# A minibinder on the exposed strand of a CAP domain

The surface covered here belongs to a CAP domain-containing protein from Pseudomonadales. A strand runs through its middle, offering backbone groups for hydrogen bonding, with histidines, a short helix and several loops alongside. The binder has 67 residues.

Target sequence: MLITALRPRMMVLLVSIGLPAVEAASTESVPAEQWKSTGLDLLERVNAVRAAPRNCGEKLYPAAAPLAWSDRLAQAAFDHSRDMVMHNTLSHAGSDGSDLGARVSRTGYRWQAIGENIASGQVEVEKTLAGWLSSPGHCANIMNSQFTEMGAAYAMGEQGSAAIYWTQVFATAP

Starting binder: VNERDFPPELVARAKRRARFLLRDGPGMPRRRVRLERVDGALAVVVFEEDERGRWRPASVVAMRAER

Every structure and binding effect described here is computed, and none is measured.

At the outset, the binder's third strand pairs with target I114 and E116, while its first helix reaches target K59, P136 and N141. Each candidate carries one or more replacements in the running best, initially this starting binder.

## The rim around target G57 and K59

M28L, set against the running best, has the advantage in predicted binding. In a binder loop, methionine rests on target P136, whereas leucine lies against G57. Binder R31 takes up contact with P136, and binder F20 loses target Y61. The branched, less flexible leucine may seat the loop better. M28L is carried forward.

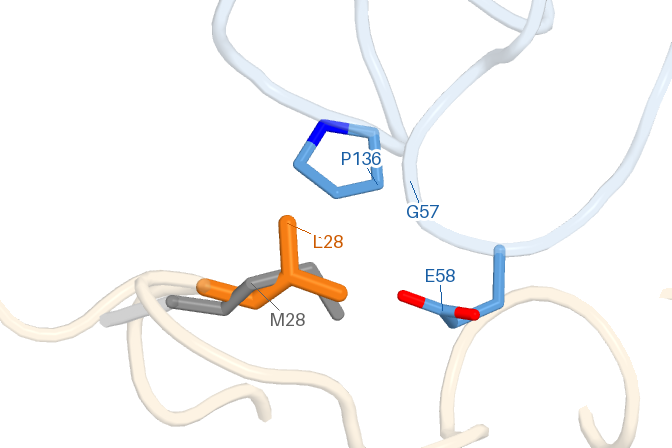
M28L beside target G57, E58 and P136, with the old side chain gray, the new one orange and target residues blue. These views use one predicted model apiece and draw its polar contacts as dashes; the text follows the consensus of the predictions, so the two can differ.

After F20Y, the binder is expected to gain affinity over the running best. Both rings, projecting from the first helix, lie against target K59. The added hydroxyl may suit the polar surroundings of a lysine, but no new contact explains the gain. F20Y joins M28L in the running best.

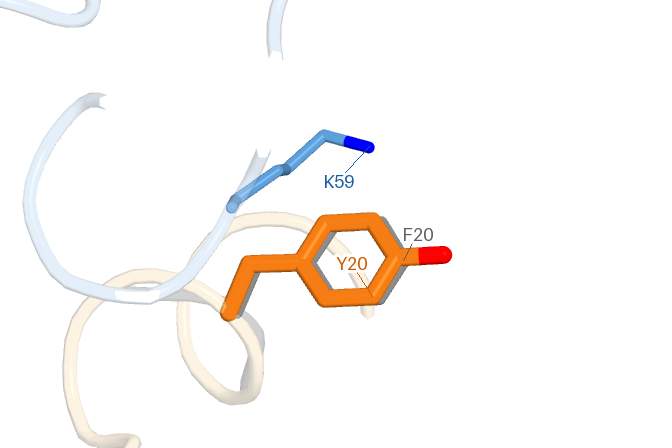
F20Y with target K59.

## The central strand and its flanks

According to the prediction, D39Q+A58P+R64I makes the binder far worse at holding the target. No reliable bound arrangement emerges. Previously, binder loop residue D39 hydrogen-bonds to target D99 and S105, strand residue A58 to H92 and H138, and loop residue R64 to W111 and Q112. Proline lacks a backbone NH and could disrupt the strand, but the replacements cannot be judged separately.

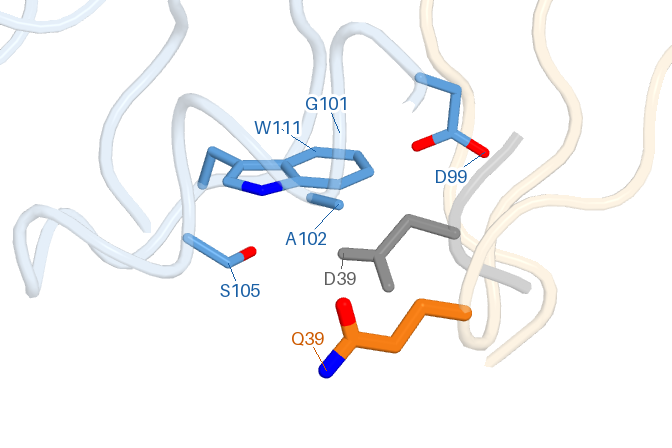
D39Q, laid onto the earlier design's pose, near target D99, G101, S105 and W111.

R17Y ties with the running best in computed binding. This helix position gives up a hydrogen bond to target N141 for ring contact with A140, while binder Y20 gains a hydrogen bond to the backbone of target C56. The changes plausibly offset each other, and R17 stays.

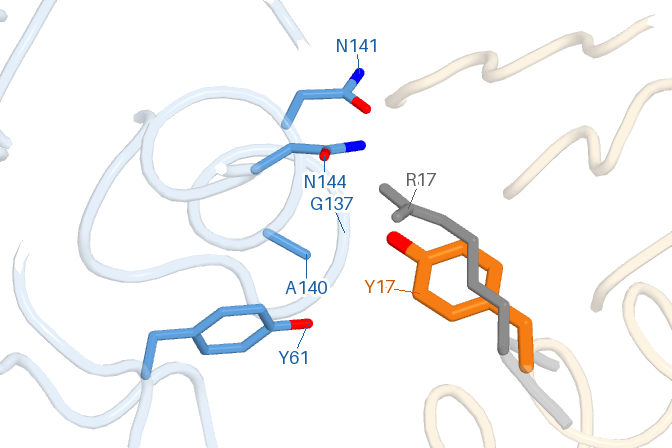
R17Y near target A140, N141 and N144.

With L28Q, the binder shows a large predicted loss of affinity. Leucine lies against target G57, but glutamine only grazes G57 and P136. A polar amide seems a poor substitute for a nonpolar side chain in this loop.

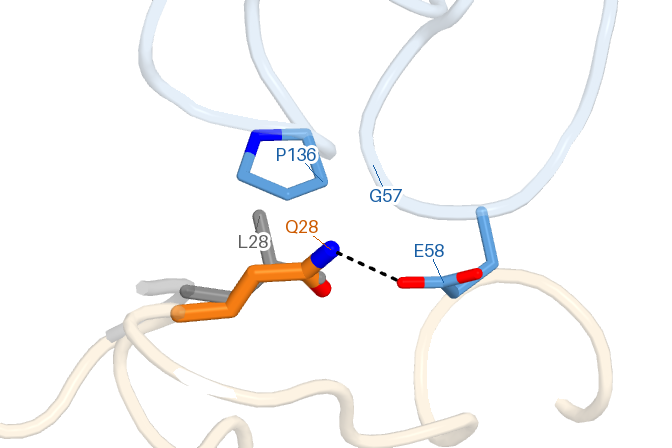
L28Q near target G57, E58 and P136.

## The histidines and the patch at target L90 and I118

The model finds that A58H leaves the binder much less able to hold the target. Alanine's backbone hydrogen-bonds to target H92 and H138. Histidine keeps the H138 bond and adds side-chain contact there, but the H92 bond passes to binder S59, and binder P57 leaves target L90 and I118. The larger ring apparently shifts the strand at its neighbor's expense.

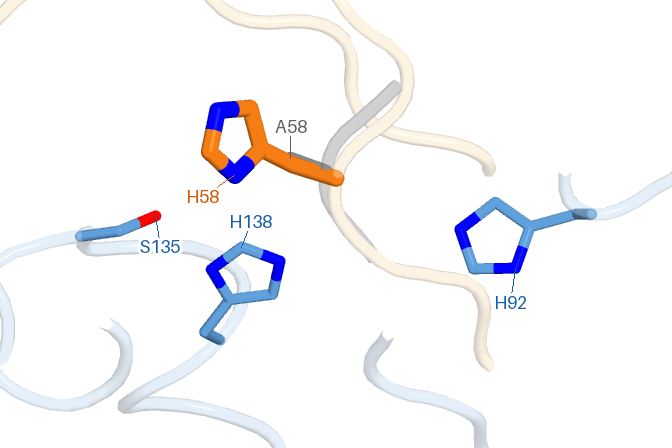
A58H with target H92, S135 and H138.

Between P57N and the running best, predicted binding strongly favors the running best. Proline, in the third strand, covers hydrophobic target L90 and I118; asparagine meets H138 instead. Binder S59 loses target G137 and gains a backbone hydrogen bond to H92, and binder R31 loses P136. Leaving the hydrophobic patch seems to unsettle the nearby interface.

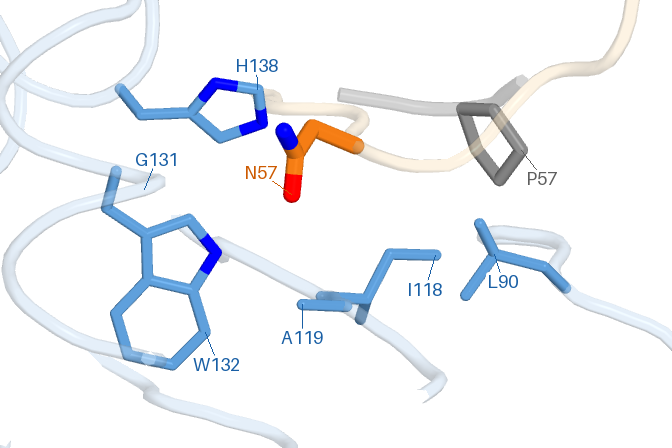
P57N, with the old binder laid onto the new pose, near target L90, I118 and H138.

After P57A, computed affinity falls far below that of the running best. Alanine merely brushes target H92, and the contacts with L90 and I118 disappear. Together with the asparagine result, this suggests that proline's nonpolar ring, and perhaps its rigidity, matters here.

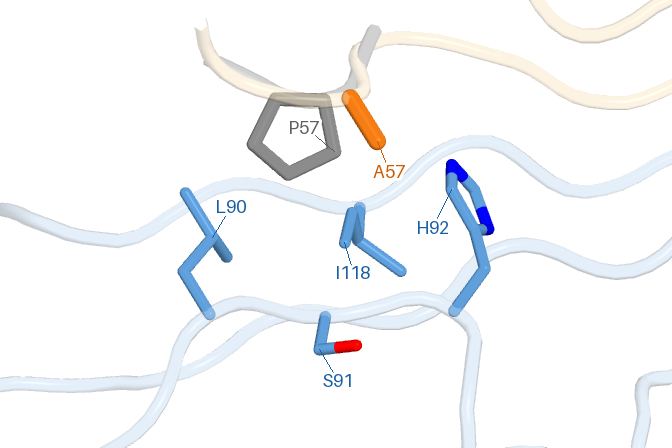
P57A near target L90, H92 and I118.

## The helix bearing target G137 and N141

R17L+V38Y+S59I is predicted to make the binder much worse at holding the target, and yields no dependable pose. In the running best, binder R17 hydrogen-bonds to target N141, V38 in the first strand touches D99, and S59 fits against G137 and H138, bonding to the G137 backbone. Isoleucine removes that hydroxyl and could crowd the site, though any of the replacements may contribute.

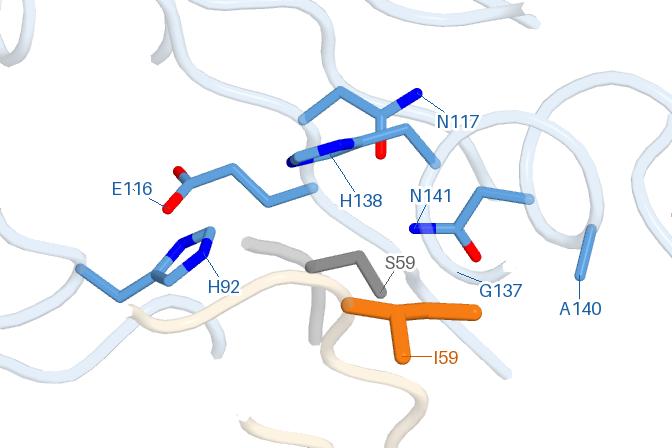
S59I among target H92, G137, H138 and N141.

R17I+D24M+R56E trails the running best by a wide margin in modelled binding. Binder I17 loses the bond to target N141 and, unlike tyrosine, finds no lasting substitute. Loop position 24 only skims target E58 before and after, while strand position 56 goes from faint contact with L90 and S120 to L90 alone. The lost bond or the more negative charge could matter, but neither is isolated.

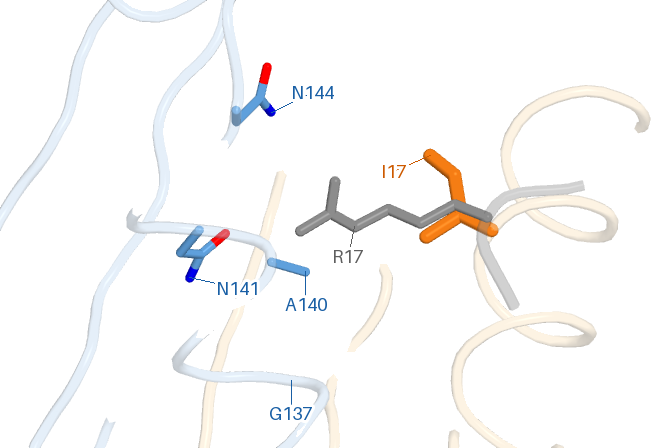
R17I near target G137, A140 and N141.

## The loop facing target E58

With G25H, the binder is expected to lose affinity relative to the running best. Glycine scarcely reaches target E58; histidine settles against it, but binder L28 loses G57. Glycine may allow a loop shape that keeps the leucine in place.

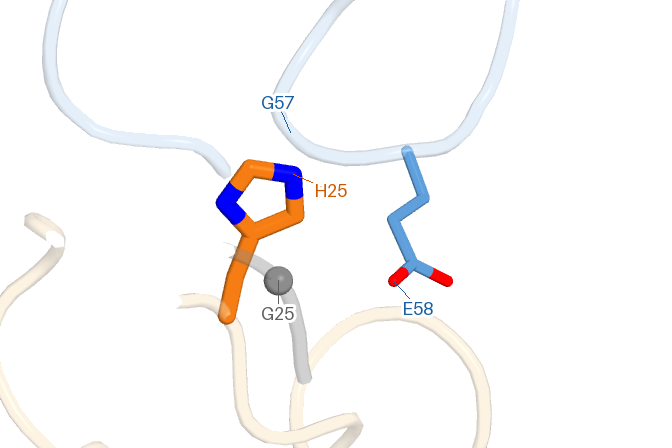
G25H beside target G57 and E58.

By prediction, G25L+L28N+E48R greatly weakens the binder's hold, and no trustworthy complex is found. The candidate alters the binder's loop glycine, makes the leucine at target G57 polar, and reverses the charge of E48, which hydrogen-bonds to target S135 from the second strand. Earlier results at positions 25 and 28 make both suspect, without clearing E48R.

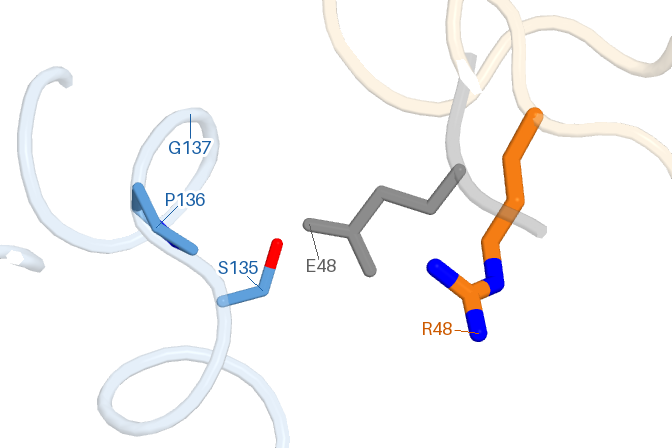
E48R near target S135, P136 and G137.

For D24W+G25N+V60T against the running best, computed binding heavily favors the running best. Binder positions 24 and 25 still only graze target E58. In the third strand, threonine preserves valine's contacts with target H92, E116 and N141 and adds a hydrogen bond to H92. Yet binder L28 again loses G57, so a disturbed loop is one possible cause, as is the cost of burying a hydroxyl.

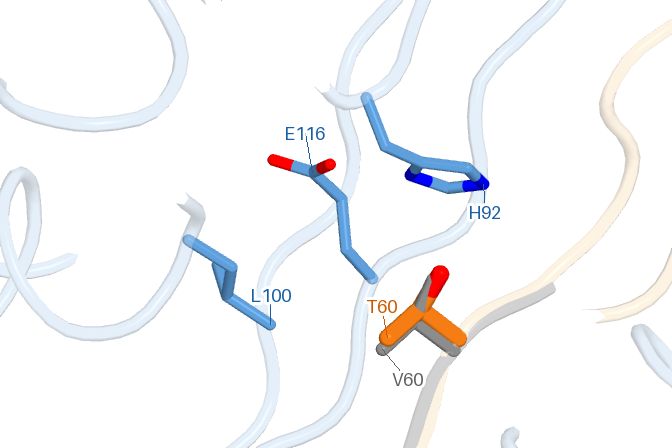
V60T with target H92, L100 and E116.

After D24N, the binder shows a predicted loss of affinity. Aspartate and asparagine both make only marginal contact with target E58, so the contacts do not explain the result. The aspartate may serve the binder's own loop.

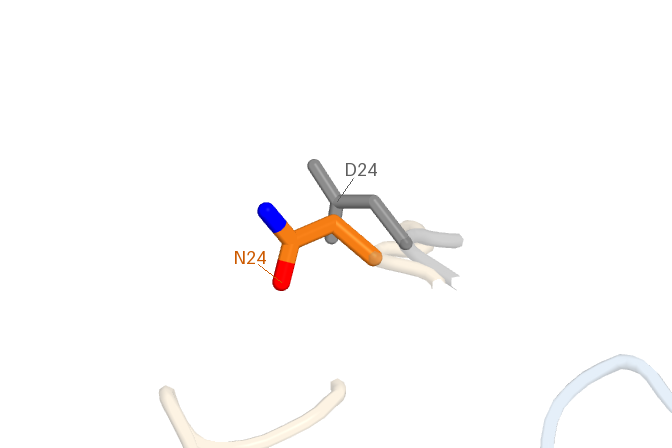
D24N, with no target residue close enough to be drawn.

## The edges at target D99 and A140

According to the prediction, R17Y+D39G+E66A makes the binder better at holding the target. Binder Y17 again trades target N141 for A140, and Y20 bonds to the C56 backbone. G39 keeps the backbone hydrogen bond to target D99 but sheds aspartate's contacts with G101, S105 and W111, while binder V38 gains L100. Near the binder's end, A66 loses glutamate's faint contact with target Q112.

Since R17Y alone ties, the gain probably involves D39G, E66A or the combination. Removing an acid beside target D99 could relieve repulsion, and glycine may let V38 approach L100. All three replacements are kept.

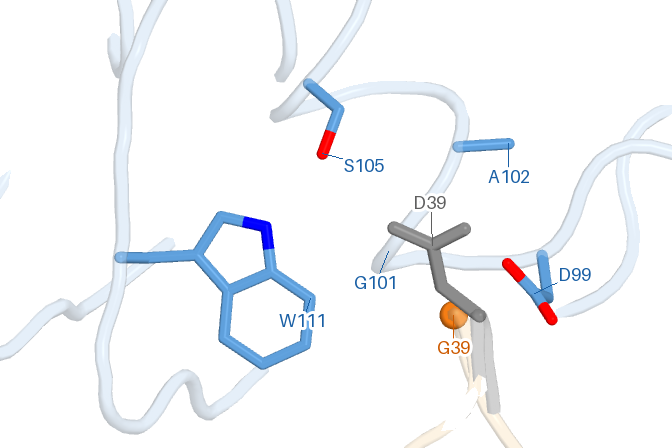
D39G near target D99, G101, S105 and W111.

## The whole interface

The best design overall carries R17Y+F20Y+M28L+D39G+E66A. Its predicted binding is far better than that of the start, and its interface is modelled with confidence. In this complex, binder L28 lies against target P136 rather than G57, and Y20 touches both K59 and Y61.

Final binder: VNERDFPPELVARAKRYARYLLRDGPGLPRRRVRLERVGGALAVVVFEEDERGRWRPASVVAMRAAR

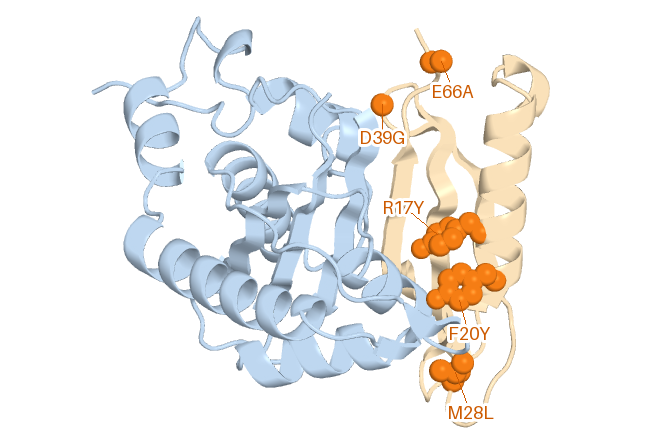
The whole final complex, with the target pale blue, the binder pale orange and side chains that differ from the start as orange spheres.

The predictions favor a binder whose V60, A62 and R64 pair through their backbones with target E116, I114 and Q112, an arrangement every kept design retains. Leading into this stretch, they favor proline at binder position 57 over target L90 and I118, and a small residue at 58 beside the histidines. Binder S59 and E48 supply hydrogen bonds to target G137 and S135, though neither is tested alone.

At the rim, they favor tyrosine at binder position 20 against target K59, leucine at 28 near G57 and P136, and the existing D24 and G25. Position 17 accepts arginine or tyrosine, while G39 and A66 have support only in combination. The changes to avoid, by these predictions, are a polar amide at 28, loss of the proline at 57, and bulk at 25 or 58 that gains a local contact while displacing a neighbor.